Nanobody substitutions at the surface of a YlxR protein

The binder covers a patch of strands, loops and helical segments on the YlxR domain-containing protein from Bowdeniella nasicola. Nonpolar side chains lie there among charged and polar ones, and the binder, a nanobody of 124 residues, reaches them with its three CDR loops. All structures and effects described here come from structure prediction, not measurement, and real binding may differ.

Target sequence: MSDVVHVPERTCVGCRTRAPRDQLIRFVLREGRACYDPQAAASGRGAWLHPDETCRQAALRNRGMSRAFRTQVLAIDEITQ

Starting nanobody sequence: QVQLQESGGGLVQTGGSLRLSCKASGRTDDLWNMAWSRQAPGKQREFVASIRVARGSAYYSGSVKGRFTVSRDNAKETVYLQMNDLKPEDSAVYYCAAIVVLLTGGLLLIPYYWGRGTQVTVSS

Predicted starting complex, target first:
Amino acid sequence: MSDVVHVPERTCVGCRTRAPRDQLIRFVLREGRACYDPQAAASGRGAWLHPDETCRQAALRNRGMSRAFRTQVLAIDEITQ
Amino acid sequence: QVQLQESGGGLVQTGGSLRLSCKASGRTDDLWNMAWSRQAPGKQREFVASIRVARGSAYYSGSVKGRFTVSRDNAKETVYLQMNDLKPEDSAVYYCAAIVVLLTGGLLLIPYYWGRGTQVTVSS
């Protein structure tokens, strides 16, 4: 009765390490923008980021959102690239 | 923008229990995560436990897993840390923290807020 399913893991676009998805901010692609998905429930491919400044800056330097979405991410809302 | 107020610290004997509370107030709609950290004298602050606001998933450091439980009262914007089977090495100032995720003017901001801390002392 203790076979607890662990939360699925995702790769952070900043540091490129895996973490449980509930420890990561989710973004989805909408019309060329990386849109913050606070409930982690919006449809589509997700990009995932640790909620810290180090990983945010690393994702900017390595173009992590654009690579995760396989297209150039033109704006934020949200990304300061 | 977010204020955090811890309570529930004190002096307890080895093997005892304490329950810490952290009340969040202010702009709480964008809370992403609430967490507990602790710092003993001469040591670096270390992660204890966290809870994801949206889904209630809890995470624990290895040193406290099985003994501590983090929970959240959604209606009261309050996070608790139930600490059982306390040991002298659990003595520390315990800090509540909150992570907020904001989008403003196309800019992603991830501000981090800390409470003032509450002392937990576990005697032998």
């Amino acid at each position: 009765m203790s076979d607890v399913v662990h939360v699925p893991e995702r790769t952070c676009v900043g540091c490129r390490t895996r973490a449980p998805r509930d420890q990561l901010i989710r973004f989805v692609l909408r019309e060329g923008r990386a849109c913050y998905d606070p409930q982690a429930a919006a449809s589509g491919r997700g990009a995932w980021l640790h909620p810290d400044e180090t990983c945010r800056q690393a994702a900017l330097r390595n173009r992590g959102m654009s690579r995760a979405f396989r297209t150039q991410v033109l704006a934020i809302d949200e990304i300061t690239q | 923008q977010v204020q955090l107020q811890e309570s529930g610290g004190g002096l307890v004997q080895t093997g005892g229990s304490l329950r810490l509370s952290c009340k969040a107030s202010g702009r709480t709609d964008d809370l992403w995560n609430m967490a507990w950290s602790r710092q003993a004298p001469g040591k670096q602050r270390e992660f204890v436990a966290s809870i994801r606001v949206a889904r209630g998933s809890a995470y624990y450091s290895g040193s406290v897993k099985g003994r501590f439980t983090v929970s959240r009262d959604n209606a009261k914007e309050t996070v608790y840390l139930q600490m059982n089977d306390l040991k002298p090495e659990d003595s520390a100032v315990y800090y509540c923290a909150a992570i907020v995720v904001l989008l403003t003017g196309g800019l992603l901001l991830i501000p981090y807020y800390w409470g003032r801390g509450t002392q937990v002392t576990v005697s032998s």

Residues are numbered sequentially along each chain, not by an antibody scheme. Every substitution is in the binder. Each design is built on and compared with the reference, the best design up to that point.

1. What does R55L do in CDR2, where the binder's Arg55 lies near the like charge of target Arg21? It is expected to enhance affinity, and this design becomes the reference. Leu55 rests against target Asp22, and binder Arg52 gains a hydrogen bond to that residue's backbone. Relief of charge repulsion probably lets the loop settle closer.

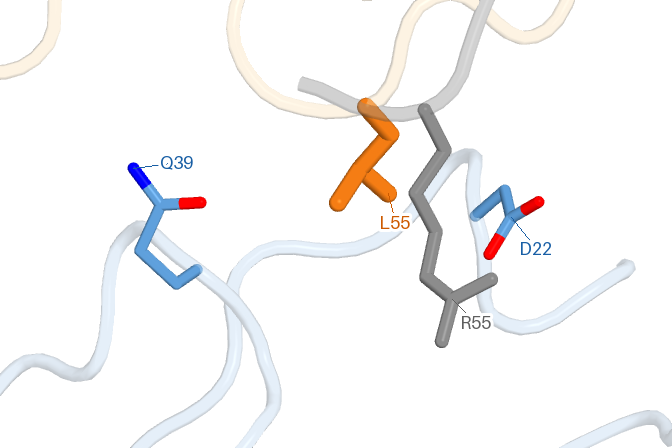
R55L beside target Asp22 and Gln39, with the old side chain in gray, the new one in orange and target residues in blue. Dashes in these pictures mark polar contacts in a single prediction; the text counts only contacts that most of the models share.

2. In CDR1, Trp32 lies against target Gln23, Leu24, Ile25 and Pro51, so how does W32Y fare? A large reduction in affinity is expected, and no reliable binding pose emerges. Tyrosine keeps an aromatic ring, but its hydroxyl may be hard to accommodate on this largely nonpolar patch.

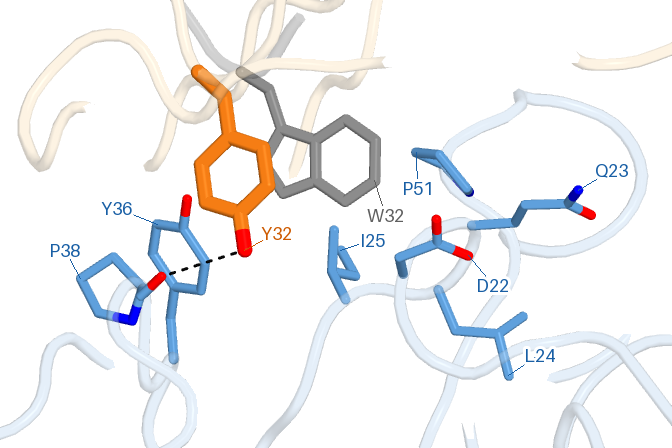
W32Y among target residues including Gln23, Leu24, Ile25 and Pro51.

3. What follows from I99Y, at a CDR3 residue that leans on target Pro51? The substitution is expected to reduce affinity sharply. The model cannot place this binder with confidence, perhaps because the site suits a compact nonpolar side chain better than a long ring with a polar tip.

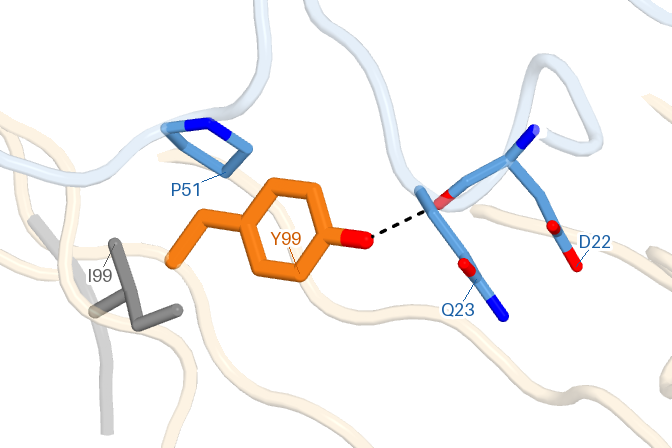
I99Y with target Asp22, Gln23 and Pro51.

4. Binder Arg52 hydrogen-bonds to the backbone of target Asp22 and Pro38 and also lies against Asp22; what is the effect of R52D? Affinity is expected to fall steeply, with no dependable pose. Aspartate is short, cannot donate those hydrogen bonds and would bring negative charge near Asp22, any of which could contribute.

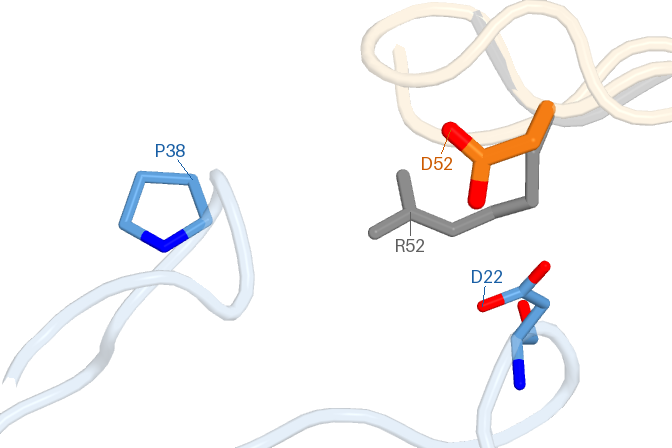
R52D, laid onto the reference pose, with target Asp22 and Pro38.

5. How do W32I, L103M and L107E act together? Trp32 covers the patch around target Ile25, Leu103 in CDR3 meets target Tyr36, Ile76, Asp77 and Glu78, and Leu107 has no steady partner. The combination is expected to reduce affinity greatly and leaves the pose uncertain. Losing the ring at position 32 is a plausible cause, but the three effects cannot be separated.

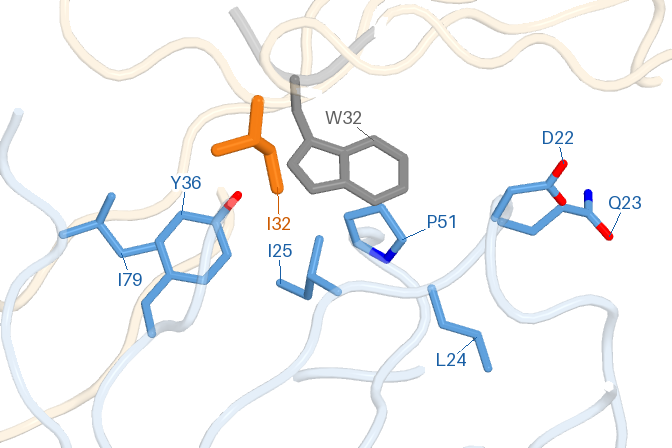
W32I among target residues including Leu24, Ile25, Tyr36 and Pro51.

6. What happens with L55T, given that binder Leu55 sits against target Asp22? Much lower affinity is expected, and the model finds no convincing placement. Threonine branches close to the backbone and might disturb the loop, although the contacts alone do not account for so large an effect.

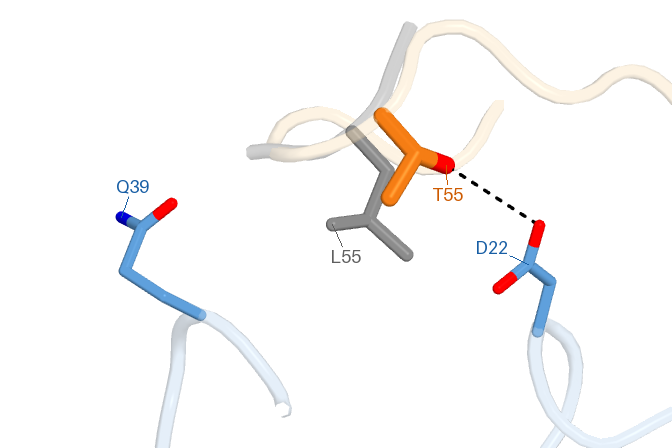
L55T near target Asp22 and Gln39.

7. What comes of combining W32N, Y59H and G106M? Trp32 lies on the patch around target Ile25, Tyr59 in CDR2 contacts target Asp22 and Gln23, and Gly106 just grazes target Ile76. This design is expected to reduce affinity severely and has no trustworthy pose. Small, polar asparagine seems a poor match for the patch, though the other substitutions may share responsibility.

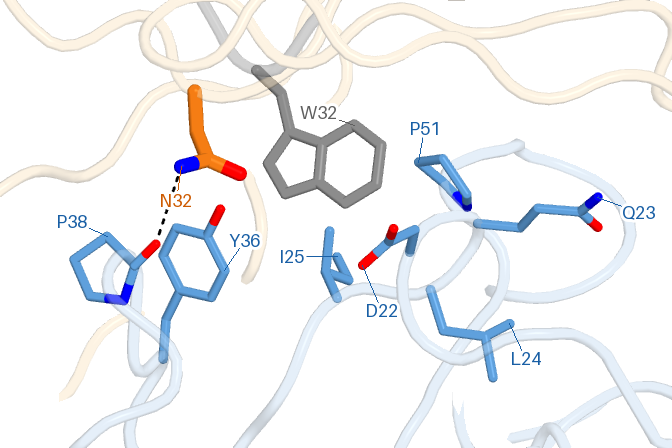
W32N with target residues including Gln23, Leu24, Ile25 and Pro51.

8. How does W32F change the binder's hold on target Gln23, Leu24, Ile25 and Pro51, the partners of Trp32? It is expected to enhance affinity and is carried forward with R55L in the new reference. Phe32 keeps all these partners. Binder Tyr112 gains a hydrogen bond to the backbone of target Pro51, while binder Ile99 eases away from that proline. A smaller, wholly nonpolar ring seems to suit the patch, which points to the hydroxyl as tyrosine's problem here.

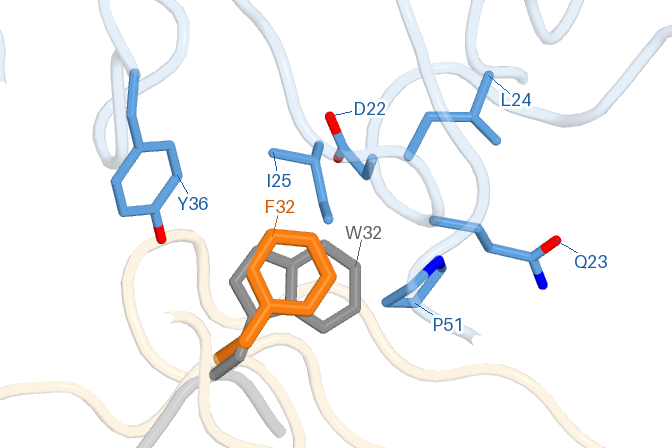
W32F beside target residues including Gln23, Leu24, Ile25 and Pro51.

9. What do R52K, S57R and Y59F do to CDR2? Arg52 bonds to the backbone of target Asp22 and Pro38, Ser57 hydrogen-bonds to Asp22, and Tyr59 lies along target Pro20, Asp22 and Gln23. A steep drop in affinity is expected, with the pose unresolved. Lysine may not reproduce arginine's spread of hydrogen bonds, and Arg57 may crowd the site, but neither is tested alone.

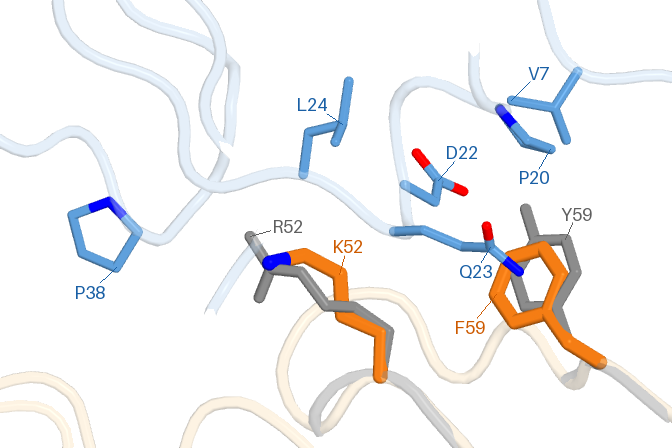
R52K and Y59F, laid onto the reference pose, with target residues including Pro20, Asp22, Gln23 and Pro38.

10. What about R52M, replacing the arginine that links target Asp22 and Pro38? It is expected to reduce affinity heavily, and no clear pose forms. Methionine offers a long side chain without hydrogen-bond donors, suggesting that length alone cannot stand in for the guanidinium group.

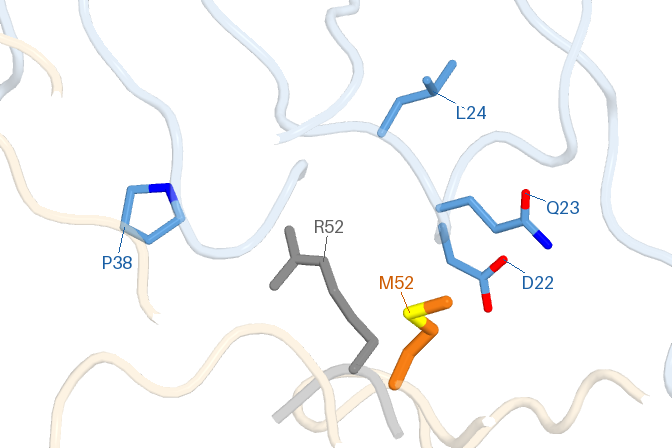
R52M with target Asp22, Gln23, Leu24 and Pro38.

11. Asn33 in CDR1 only brushes target Pro51, so where does N33I lead? Affinity is expected to be far lower, and the binder's placement becomes unreliable. The slight original contact does not explain this result.

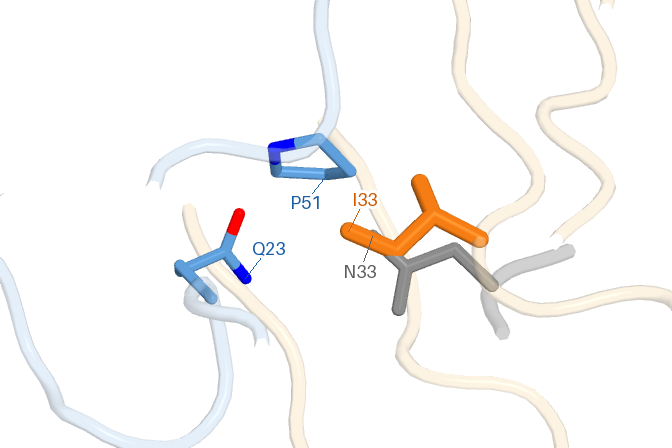
N33I near target Gln23 and Pro51.

12. What is the effect of Y112K in CDR3, where Tyr112 hydrogen-bonds to the backbone of target Pro51 and rests on target Asp52? The substitution is expected to reduce affinity greatly. The pose shifts and Lys112 meets target Gln81 instead. Binder Arg52 loses its packing on target Asp22 and its bond to Pro38, and binder Leu55 leaves target Gln39. The bond to Pro51 may help position the whole nanobody.

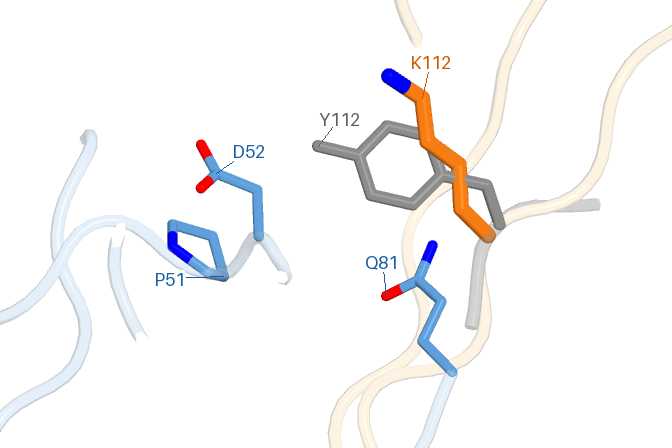
Y112K with target Pro51, Asp52 and Gln81.

13. Binder Ile99 now makes only glancing contact with target Pro51; how does I99Q fare? A large loss of affinity is expected. Gln99 packs against Pro51 and bonds to its backbone, and binder Tyr59 gains a bond to target Asp22. However, binder Tyr112 loses its own bond to Pro51, binder Arg52 and Ile110 lose some packing, and binder Asp30 approaches the like charge of target Glu78. The new bonds apparently cost more than they provide.

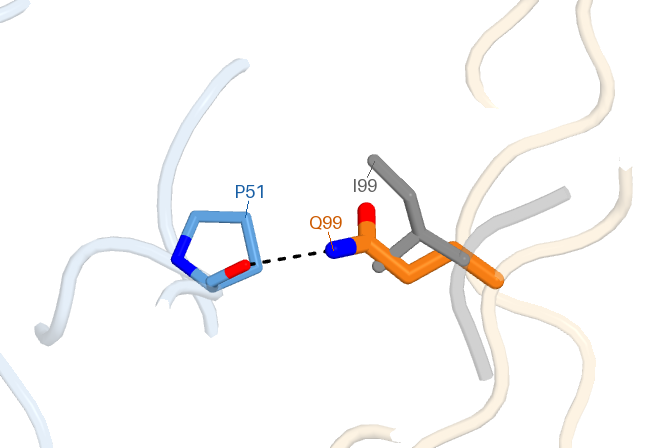
I99Q beside target Pro51.

14. What results from L55G, Y59F and L103I together? Leu55 touches target Asp22 and Gln39, Tyr59 lies along target Pro20, Asp22 and Gln23, and Leu103 meets target Tyr36 and Ile76 through Glu78. Affinity is expected to stay about the same, so the reference stands. Phe59 and Ile103 keep their predecessors' partners, whereas Gly55 has no steady contact and binder Arg52 loses its hold on Asp22. Leucine's packing at position 55 thus seems dispensable in this combination, though the effects could offset one another.

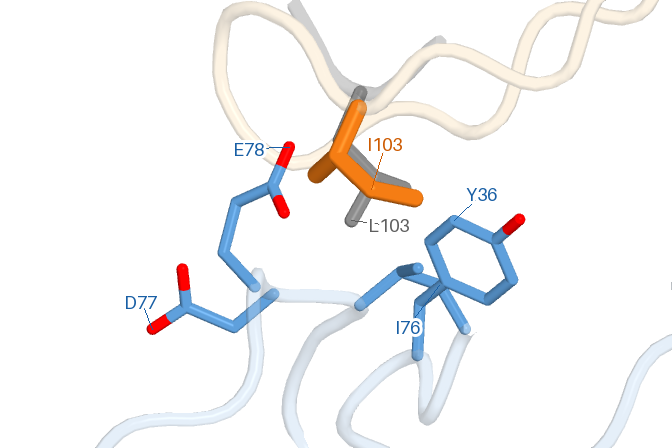
L103I against target Tyr36, Ile76, Asp77 and Glu78.

15. How does the binder respond to S57R, V101T and I110H? Ser57 bonds to target Asp22, Val101 rests on target Ile25 and Tyr36, and Ile110 contacts target Pro51, Asp52 and Arg56. Together they are expected to reduce affinity drastically, leaving no credible pose. Making two nonpolar contacts more polar while enlarging a small side chain could explain it, but no single cause is isolated.

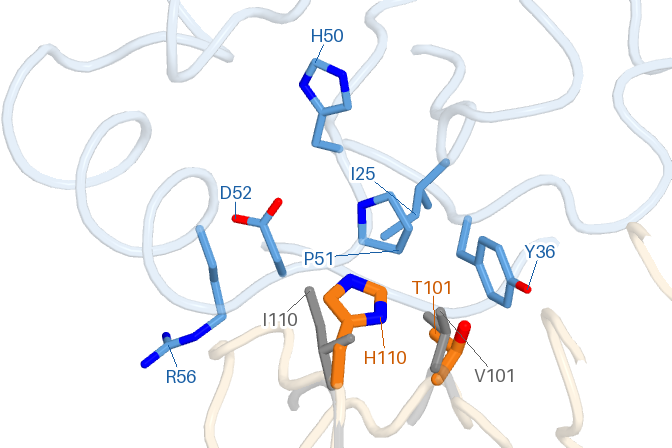
I110H and V101T, laid onto the reference pose, with target residues including Ile25, Tyr36, Pro51 and Arg56.

16. What do N33I, L102R and Y112R do in combination? Asn33 skims target Pro51, Leu102 has no steady partner, and Tyr112 bonds to the Pro51 backbone and touches target Asp52. The design is expected to enhance affinity, and all three substitutions enter the reference. Arg112 keeps the backbone bond, Ile33 lightly touches target Gln23 and Pro51, Arg102 finds no steady partner, and binder Phe32 loses contact with Gln23. Arginine may donate a bond that lysine did not, but the contacts do not explain the gain. Since N33I alone is unfavorable, its effect evidently depends on the accompanying substitutions.

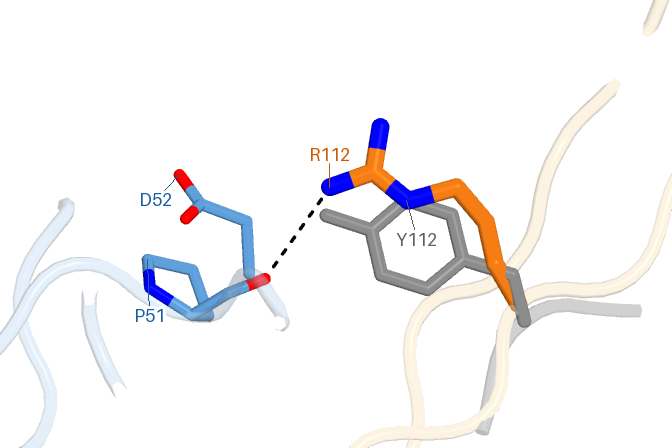
Y112R with target Pro51 and Asp52.

17. What does Y59F do on its own, with binder Tyr59 lying against target Pro20 and Gln23? Little change in affinity is expected, and the reference keeps tyrosine. Phe59 retains both partners and also touches target Asp22, suggesting that the hydroxyl contributes little.

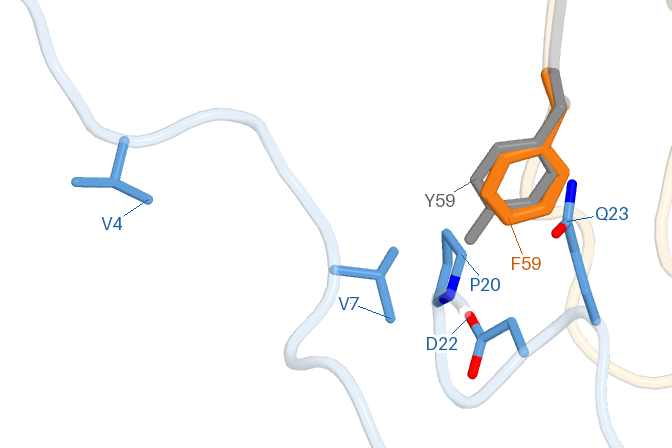
Y59F with target residues including Pro20, Asp22 and Gln23.

18. Binder Phe32 covers target Leu24, Ile25 and Pro51, so what follows from F32S? It is expected to reduce affinity sharply. Ser32 hydrogen-bonds to target Tyr36, and binder Arg52, Ala54 and Tyr59 find new contacts with target Leu24, Gln39 and Gln23, respectively. Meanwhile, Arg52 loses its bond to target Pro38, and binder Leu55 and Ser57 no longer pack against target Asp22. The new contacts seem unable to replace a ring on the nonpolar patch.

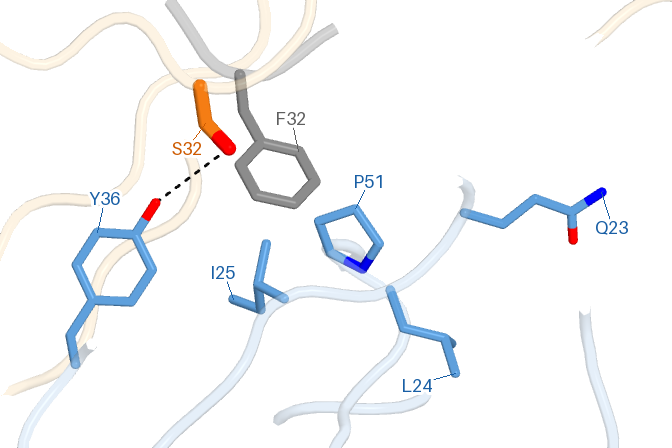
F32S with target Gln23, Leu24, Ile25, Tyr36 and Pro51.

The best design overall is design 16, carrying W32F, N33I, R55L, L102R and Y112R. Its interface is confidently modelled, and it is expected to enhance affinity greatly over the starting nanobody.

Final sequence: QVQLQESGGGLVQTGGSLRLSCKASGRTDDLFIMAWSRQAPGKQREFVASIRVALGSAYYSGSVKGRFTVSRDNAKETVYLQMNDLKPEDSAVYYCAAIVVRLTGGLLLIPRYWGRGTQVTVSS

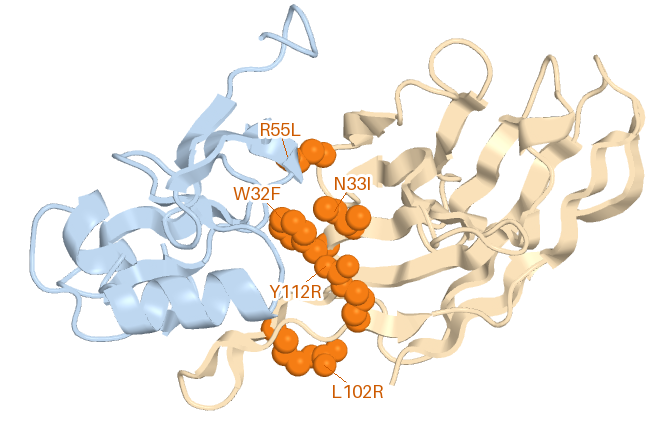
The final complex, with the target in pale blue, the binder in pale orange and side chains that differ from the start as orange spheres.

Against this target, the predictions favor an aromatic ring without a hydroxyl at binder position 32, preferably phenylalanine, over target Leu24, Ile25 and Pro51. In CDR2 they favor Arg52, reaching the backbone of target Asp22 and Pro38, and leucine at 55 over an arginine near target Arg21. Ser57 bonds to Asp22, though it is never varied alone, and either tyrosine or phenylalanine serves at 59.

In CDR3, the favored designs keep isoleucine at 99 and a side chain at 112 that bonds to the backbone of target Pro51, as tyrosine and arginine do. They also keep aliphatic residues at 101, 103, 108 and 110 against the surface around target Ile25, Phe27, Tyr36, Pro51, Arg56 and Ile76, although these positions are not tested singly.

The predictions argue against tyrosine or small polar residues at 32, replacing Arg52, threonine at 55, tyrosine or glutamine at 99, lysine at 112, and N33I on its own. They also disfavor designs that gain a hydrogen bond at the cost of established packing and backbone bonds.